Design review of a minibinder against a DUF7718 domain-containing protein

The target was a DUF7718 domain-containing protein from Micromonosporaceae, and the sequence used may represent just one of its domains. The site comprised an exposed strand edge, neighbouring strands and loops, and an adjacent helix. The binder was a 94-residue miniprotein. All structures and binding effects described here came from computation, and none was measured.

Target sequence: MGKRPGKPKVGELADMTIRPPEPEPYELPPPDECEEIEGWVGLSDEDELRTRFMLWQDRYMVDFAIMQLARASGRWIQVARIDTCHRHVHRHQLSRDSPEDEHGTVYPLEAIPADGGWEVVDRWYDESLTLMQNEWQTYLGRWNGDRP

Starting binder sequence: KKKKKKRFFVERRLDEASVSDPEELKEKIKKAAEEFFKDRGLEILSLKAIVRPVVTADGKIVYRFIFIFTIDEDDLEEAKEALRRFAAEAIRQR

Co-folded model of the target and the binder:
């Protein structure tokens, strides 16, 4: 297969457009148009969720991370998280036995589309807070090596 | 050098059985938080308090108490530390 000729013919352009275009990837708005908001949710004396989310135009939640932290050996350590990195909503289950593995076991939850992606992010933020508040003891048990 | 406002929040979840008057408890916690920051010399530019009932997967009702703070950016790290201590104390008072 040699080099392509100079400018493609009209038919070649039509061929390049015959296949459906790849969906545009979900991209965050410019950072200077966003506000990052941090917070946390208390679970127990030794356990909390720490959250951050990004608001665009003081209206749209476009990104978040929710981290479950537990106090162990005088430190706060991450047990699990749900975030919107890499154009997906993912849940991460960490393990005491693998402290260097910042990703743990990854469970994909939903892809974030380019069109209307903020609606997916906003819905999953509420669902993730609810899920993690309900399941934090299970996730802590898994972190600690307990059976699921 | 610019003064900037930063927002952050704390949320607590309490079972419906643990809360007789959620609006009253919301206001009580709001006042306690304001006093806690005042005792530490931290100014709260704004504090919004919200309580929302939600139904859990097992059909029980919990109250989500949400407190949204607006703080001077220069005070943000001290405010977060104070708020973390306040939140830990509030959990113990459930």

In the starting model, the binder's first strand paired with the target's edge strand through backbone hydrogen bonds to Glu38 and Trp40, while the binder's second helix lay against the Trp40 side chain. Each mutant was made from, and compared with, the best design so far, called the baseline. Mutations always refer to the binder.

Mutant 1. The Phe9Val, Leu83Ala mutant was predicted to bind the target more avidly than the baseline, at this point the starting design. In the first strand, Phe9 had packed against target Glu38, Gly39, Thr51 and Phe53. Val9 retained the Phe53 contact and the backbone hydrogen bonds to Glu38 and Trp40. In the second helix, Ala83 still met target Trp40, as leucine had. Smaller side chains may have let the binder settle more easily, and valine suits a strand, but neither mutation was tested alone. Both were carried forward.

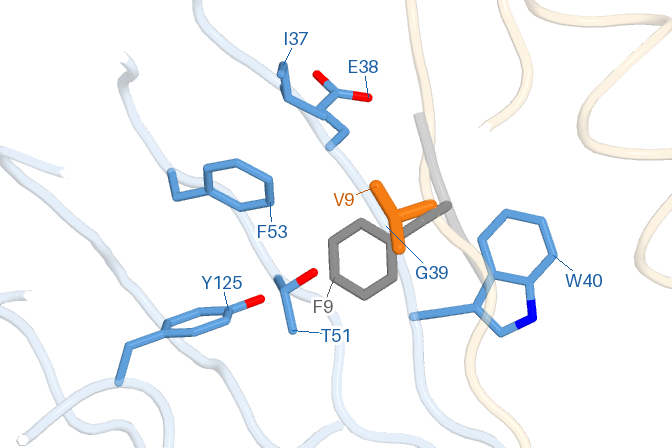
Phe9Val near target Glu38, Trp40 and Phe53, with the old side chain in gray, the new one in orange and target residues in blue. The close-ups each come from a single predicted structure, whose polar contacts are dashed; the text counts only contacts that most of the models share.

Mutant 2. Arg13Val was scored next, and the verdict was a large predicted gain. Arg13, in the first strand, had packed and hydrogen-bonded with Gln133 on the target helix, which valine only grazed. The pose shifted, however. Binder Glu11 gained a hydrogen bond to target Tyr125, binder Arg52 a salt bridge to Asp126, and binder Thr56 packing against Thr130, while binder Val10 drew away from Trp40. The long arginine had probably held the binder off the target helix. This mutant became the baseline.

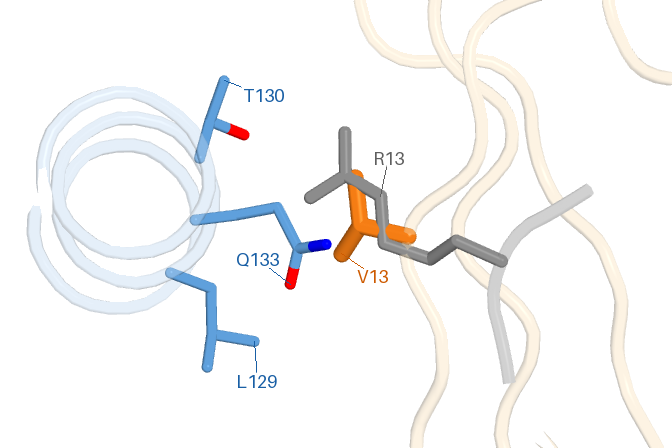
Arg13Val beside target Leu129, Thr130 and Gln133.

Mutant 3. Computationally, the binder carrying Glu11Lys bound far less favorably than the baseline. Glu11, in the first strand, had tied the two parts of the site together, hydrogen-bonding through its backbone to target Trp40 and also to Tyr125. The mutant could not be placed on the target with confidence. Lysine cannot accept a hydrogen bond as a carboxylate does, which may explain the loss. It was not kept.

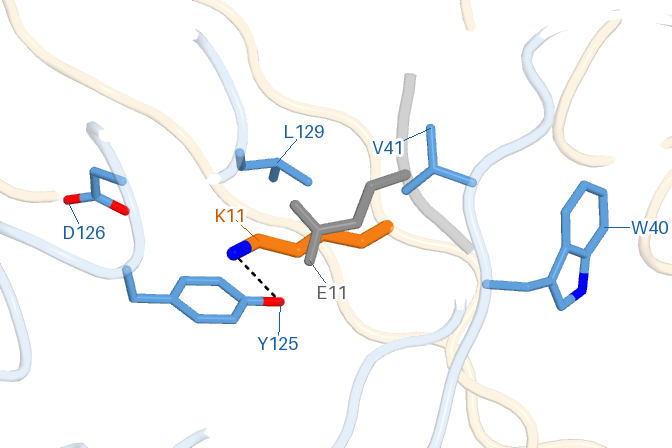
Glu11Lys near target Trp40, Tyr125 and Asp126.

Mutant 4. With Arg7Met, Val10Ala and Arg84Gly together, predicted binding deteriorated sharply. Arg7, in the first strand, had formed salt bridges with target Glu35 and Asp58, and nearby Val10 had only brushed Trp40. Arg84, in the second helix, had packed against target Trp40, Glu48 and Trp76 and paired its charge with Glu48. No reliable pose emerged. Losing positive charges that faced acidic residues was a plausible cause, as was glycine's tendency to weaken helices, but these could not be separated. The baseline stood.

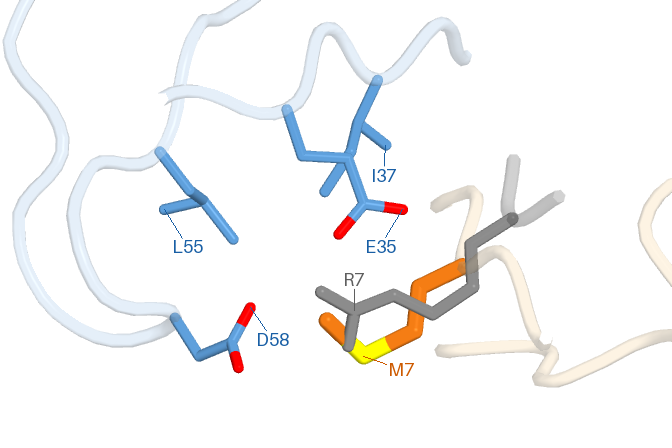
Arg7Met near target Glu35, Ile37 and Asp58.

Mutant 5. The Lys80Arg, Ala87Glu, Arg92Glu mutant was expected to bind much less avidly than the baseline. All three positions lay in the second helix. Arg80 kept lysine's salt bridge to target Glu38 but lost its packing on Trp40. Glu87 packed and hydrogen-bonded with Trp40, which alanine had scarcely reached, while Glu92 gave up the salt bridge to target Asp45. Elsewhere, binder Val10 and Glu11 gained packing along the target's edge strand, but Glu11 lost its bond to Tyr125 and binder Arg64 left Tyr125 and Leu129. Added acid on an acidic surface and a looser hold on the target helix may both have contributed. The set was dropped.

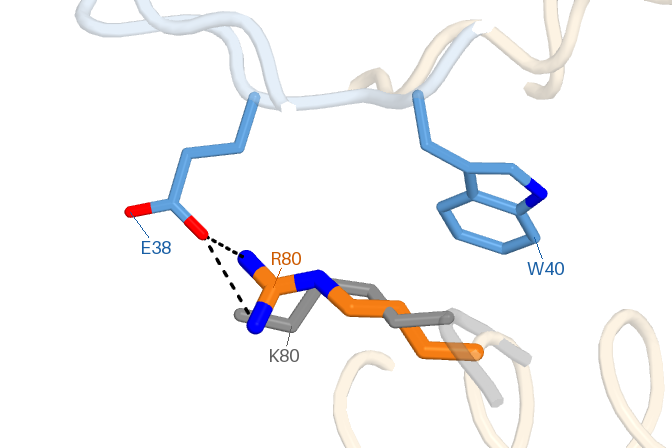
Lys80Arg beside target Glu38 and Trp40.

Mutant 6. The verdict on Val9Phe with Glu11Pro was a large predicted loss. Both first-strand positions had supplied backbone hydrogen bonds to the target's edge strand, and the mutant had no dependable pose. Phenylalanine at position 9 had supported that pairing in the starting design, so proline was the likelier cause. It lacks the amide hydrogen used in strand pairing and could not replace glutamate's bond to target Tyr125. Neither mutation was retained.

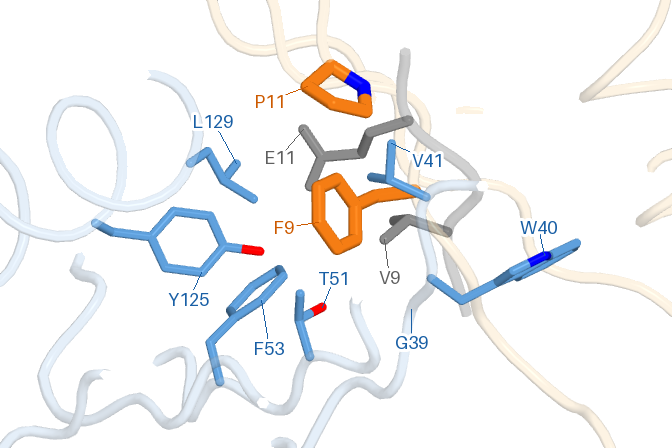
Val9Phe and Glu11Pro near target Trp40, Phe53 and Tyr125.

Mutant 7. In the calculation, the binder carrying Phe8Met bound favorably compared with the baseline. This first-strand position packed against target Trp40 both before and after, so the contacts did not explain the gain. Flexible methionine may have fitted the indole ring better than a rigid phenyl group. The mutant became the baseline.

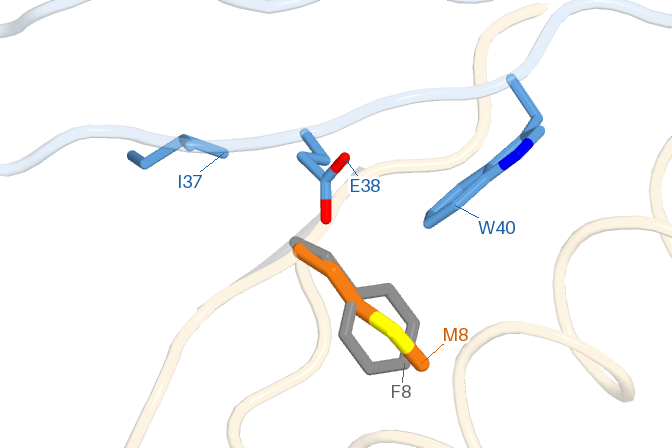
Phe8Met beside target Ile37, Glu38 and Trp40.

Mutant 8. The takeaway for Arg84Phe was that predicted binding fell steeply. Phenylalanine in the second helix still packed against target Glu48 and Trp76, but lost arginine's Trp40 contact and its salt bridge to Glu48. Along the same helix, Ala87 left target Trp40 and Ile91 left Ser44, although binder Val13 gained contact with Thr130. This single mutation suggested that bulk alone could not replace a flexible, positively charged side chain here. Arg84 stayed.

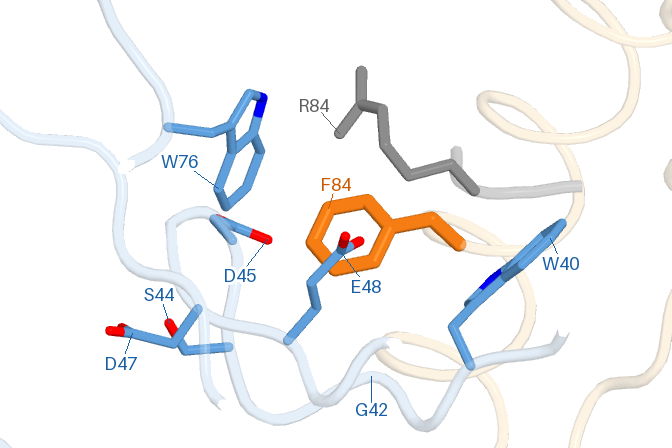
Arg84Phe among target Trp40, Glu48 and Trp76.

Mutant 9. The Val54Ser mutant was predicted to bind less avidly than the baseline. Val54, in the second strand, had lightly touched target Thr130, and serine made no persistent contact. So small a contact hardly explained the loss, and serine's weaker preference for strands may have mattered too. Valine was retained.

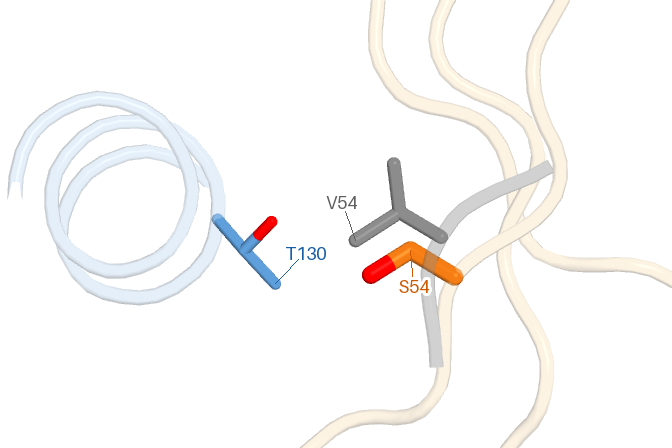
Val54Ser near target Thr130.

Mutant 10. Scoring Glu11Ala returned a large predicted loss. With the first-strand glutamate cut back to a methyl group, no trustworthy pose was found. Alanine could in principle have kept the backbone bond to target Trp40, and it introduced no positive charge. Together with Glu11Lys, this pointed to the glutamate side chain itself, probably through its bond to target Tyr125. The baseline was unchanged.

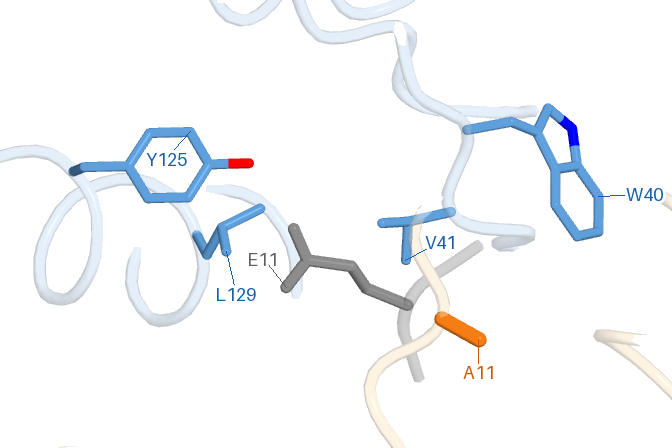
Glu11Ala near target Trp40, Val41 and Tyr125.

Mutant 11. Computationally, the binder carrying Val54Ile, Thr56Leu and Gln93Met bound more favorably than the baseline. In the second strand, Ile54 packed against target Asp126, where valine had only skimmed Thr130. Leu56 kept threonine's Thr130 contact and also reached Glu127, and binder Val13 gained packing on Thr130. Position 93, in a loop, had no lasting target contact as either residue. Fuller nonpolar coverage of the target helix was the likely benefit, although no mutation was isolated. All three were carried forward.

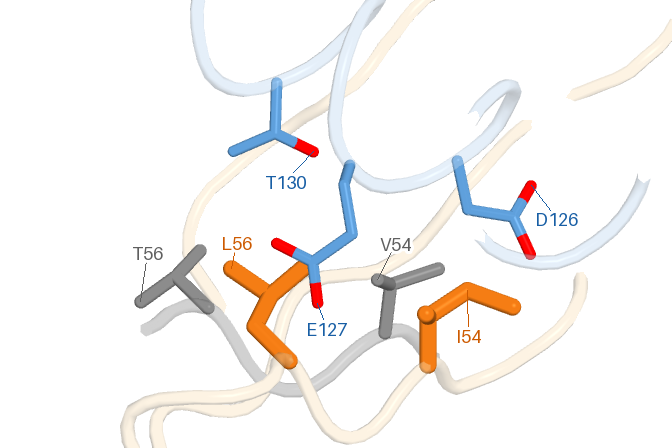
Thr56Leu and Val54Ile beside target Asp126, Glu127 and Thr130.

Mutant 12. For Arg7Phe, Glu11Lys and Arg64Lys, the takeaway was a severe decline in predicted binding. Arg7 had paired with target Glu35 and Asp58, and Glu11 had engaged Trp40 and Tyr125. Arg64, in the third strand, had packed against target Tyr125 and formed a salt bridge with Asp126. The mutant's placement was too uncertain to interpret. Glu11Lys had been similarly damaging alone, so little could be learned about the other two mutations. None was kept.

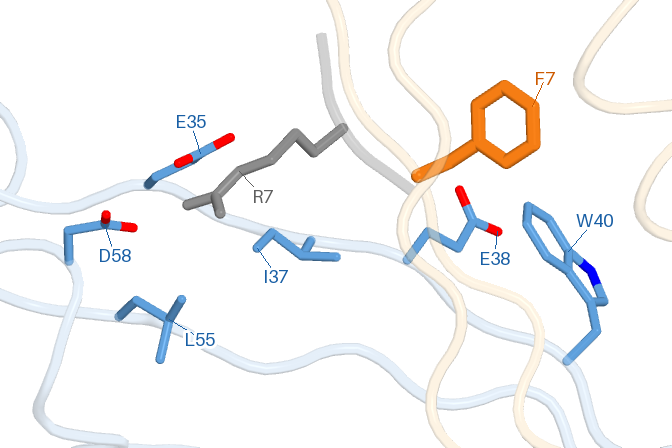
Arg7Phe, laid onto the earlier design's pose, near target Glu35, Ile37 and Asp58.

Mutant 13. The Arg64Pro, Arg84Gln, Ile91Val mutant was expected to bind far less avidly than the baseline. It removed the arginines paired with target Asp126 and Glu48, and shortened a second-helix residue that had packed along target Gly42, Leu43 and Ser44. The modelling yielded no convincing complex. Proline may also have distorted the binder's third strand, so no single cause could be assigned. The baseline remained.

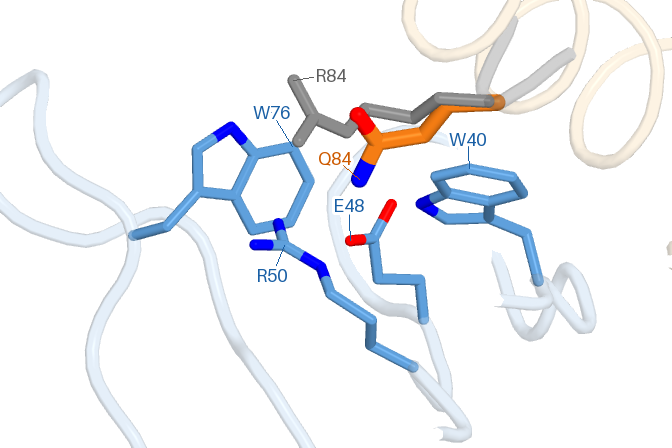
Arg84Gln, laid onto the earlier design's pose, near target Trp40, Glu48 and Trp76.

Mutant 14. Arg7Phe, Arg84Val and Ala88His were scored together, with a verdict of a large predicted loss. Phe7 packed against target Glu35 but lost the salt bridges to Glu35 and Asp58 and the contact with Ile37. Val84 kept Trp40 but lost Glu48. In the second helix, Ala88 had grazed target Gly42 and Ser44, whereas histidine packed against Asp47 and Glu48 and hydrogen-bonded to Glu48 and the Ser44 backbone. These new contacts apparently did not make up for the lost charge pairs. The mutant was set aside.

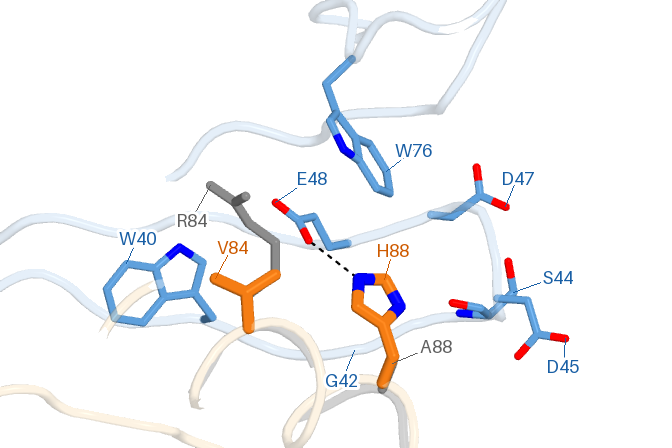
Ala88His and Arg84Val near target Trp40, Ser44, Asp47 and Glu48.

Mutant 15. In the model, the binder carrying Leu56Met bound comparably to the baseline. Methionine in the second strand packed against target Glu127 and Thr130 as leucine had, though binder Ala57 lost its backbone hydrogen bond to Glu127. The position appeared to accept either nonpolar side chain. Leu56 was retained.

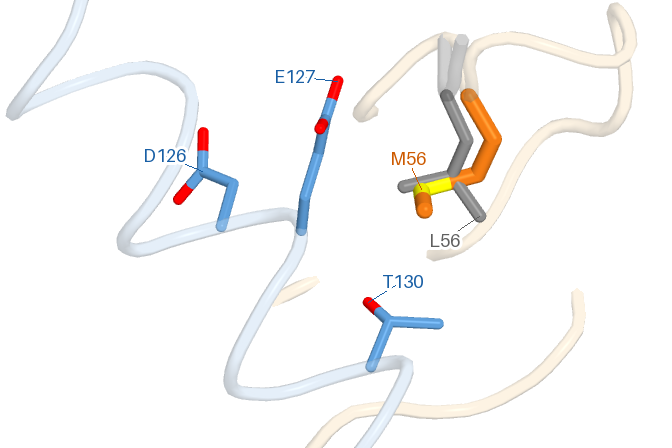
Leu56Met beside target Asp126, Glu127 and Thr130.

The best design overall was mutant 11, which differed from the start by Phe8Met, Phe9Val, Arg13Val, Val54Ile, Thr56Leu, Leu83Ala and Gln93Met. Its interface was modelled with confidence, and it was predicted to bind far better than the starting design.

Final binder sequence: KKKKKKRMVVERVLDEASVSDPEELKEKIKKAAEEFFKDRGLEILSLKAIVRPIVLADGKIVYRFIFIFTIDEDDLEEAKEAARRFAAEAIRMR

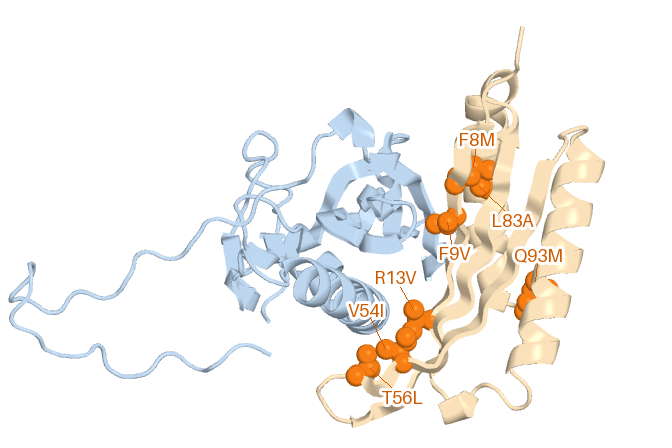
The whole final complex, with the target in pale blue, the binder in pale orange and side chains that differ from the start as orange spheres.

The predictions favored a binder that paired with the target's edge strand and also rested against its helix. Binder positions 9 and 11 carried the backbone pairing, with glutamate preferred at 11, where it reached target Tyr125. Against the helix, the models favored compact valine at 13, isoleucine at 54, and leucine or methionine at 56. Target Trp40 was covered by binder Met8, Ala83 and Ala87 together with Lys80 and Arg84, while binder Ile91 lay along target Gly42 to Ser44.

The favored design also met the target's acidic residues with positive charges: Arg7 to Glu35 and Asp58, Arg64 to Asp126, Lys80 to Glu38, Arg84 to Glu48, and Arg92 to Asp45. Of these, only Arg84 was tested alone. The predictions argued against replacing Glu11, arginine at 13, serine at 54, proline in the interface strands, and trading salt bridges for nonpolar packing.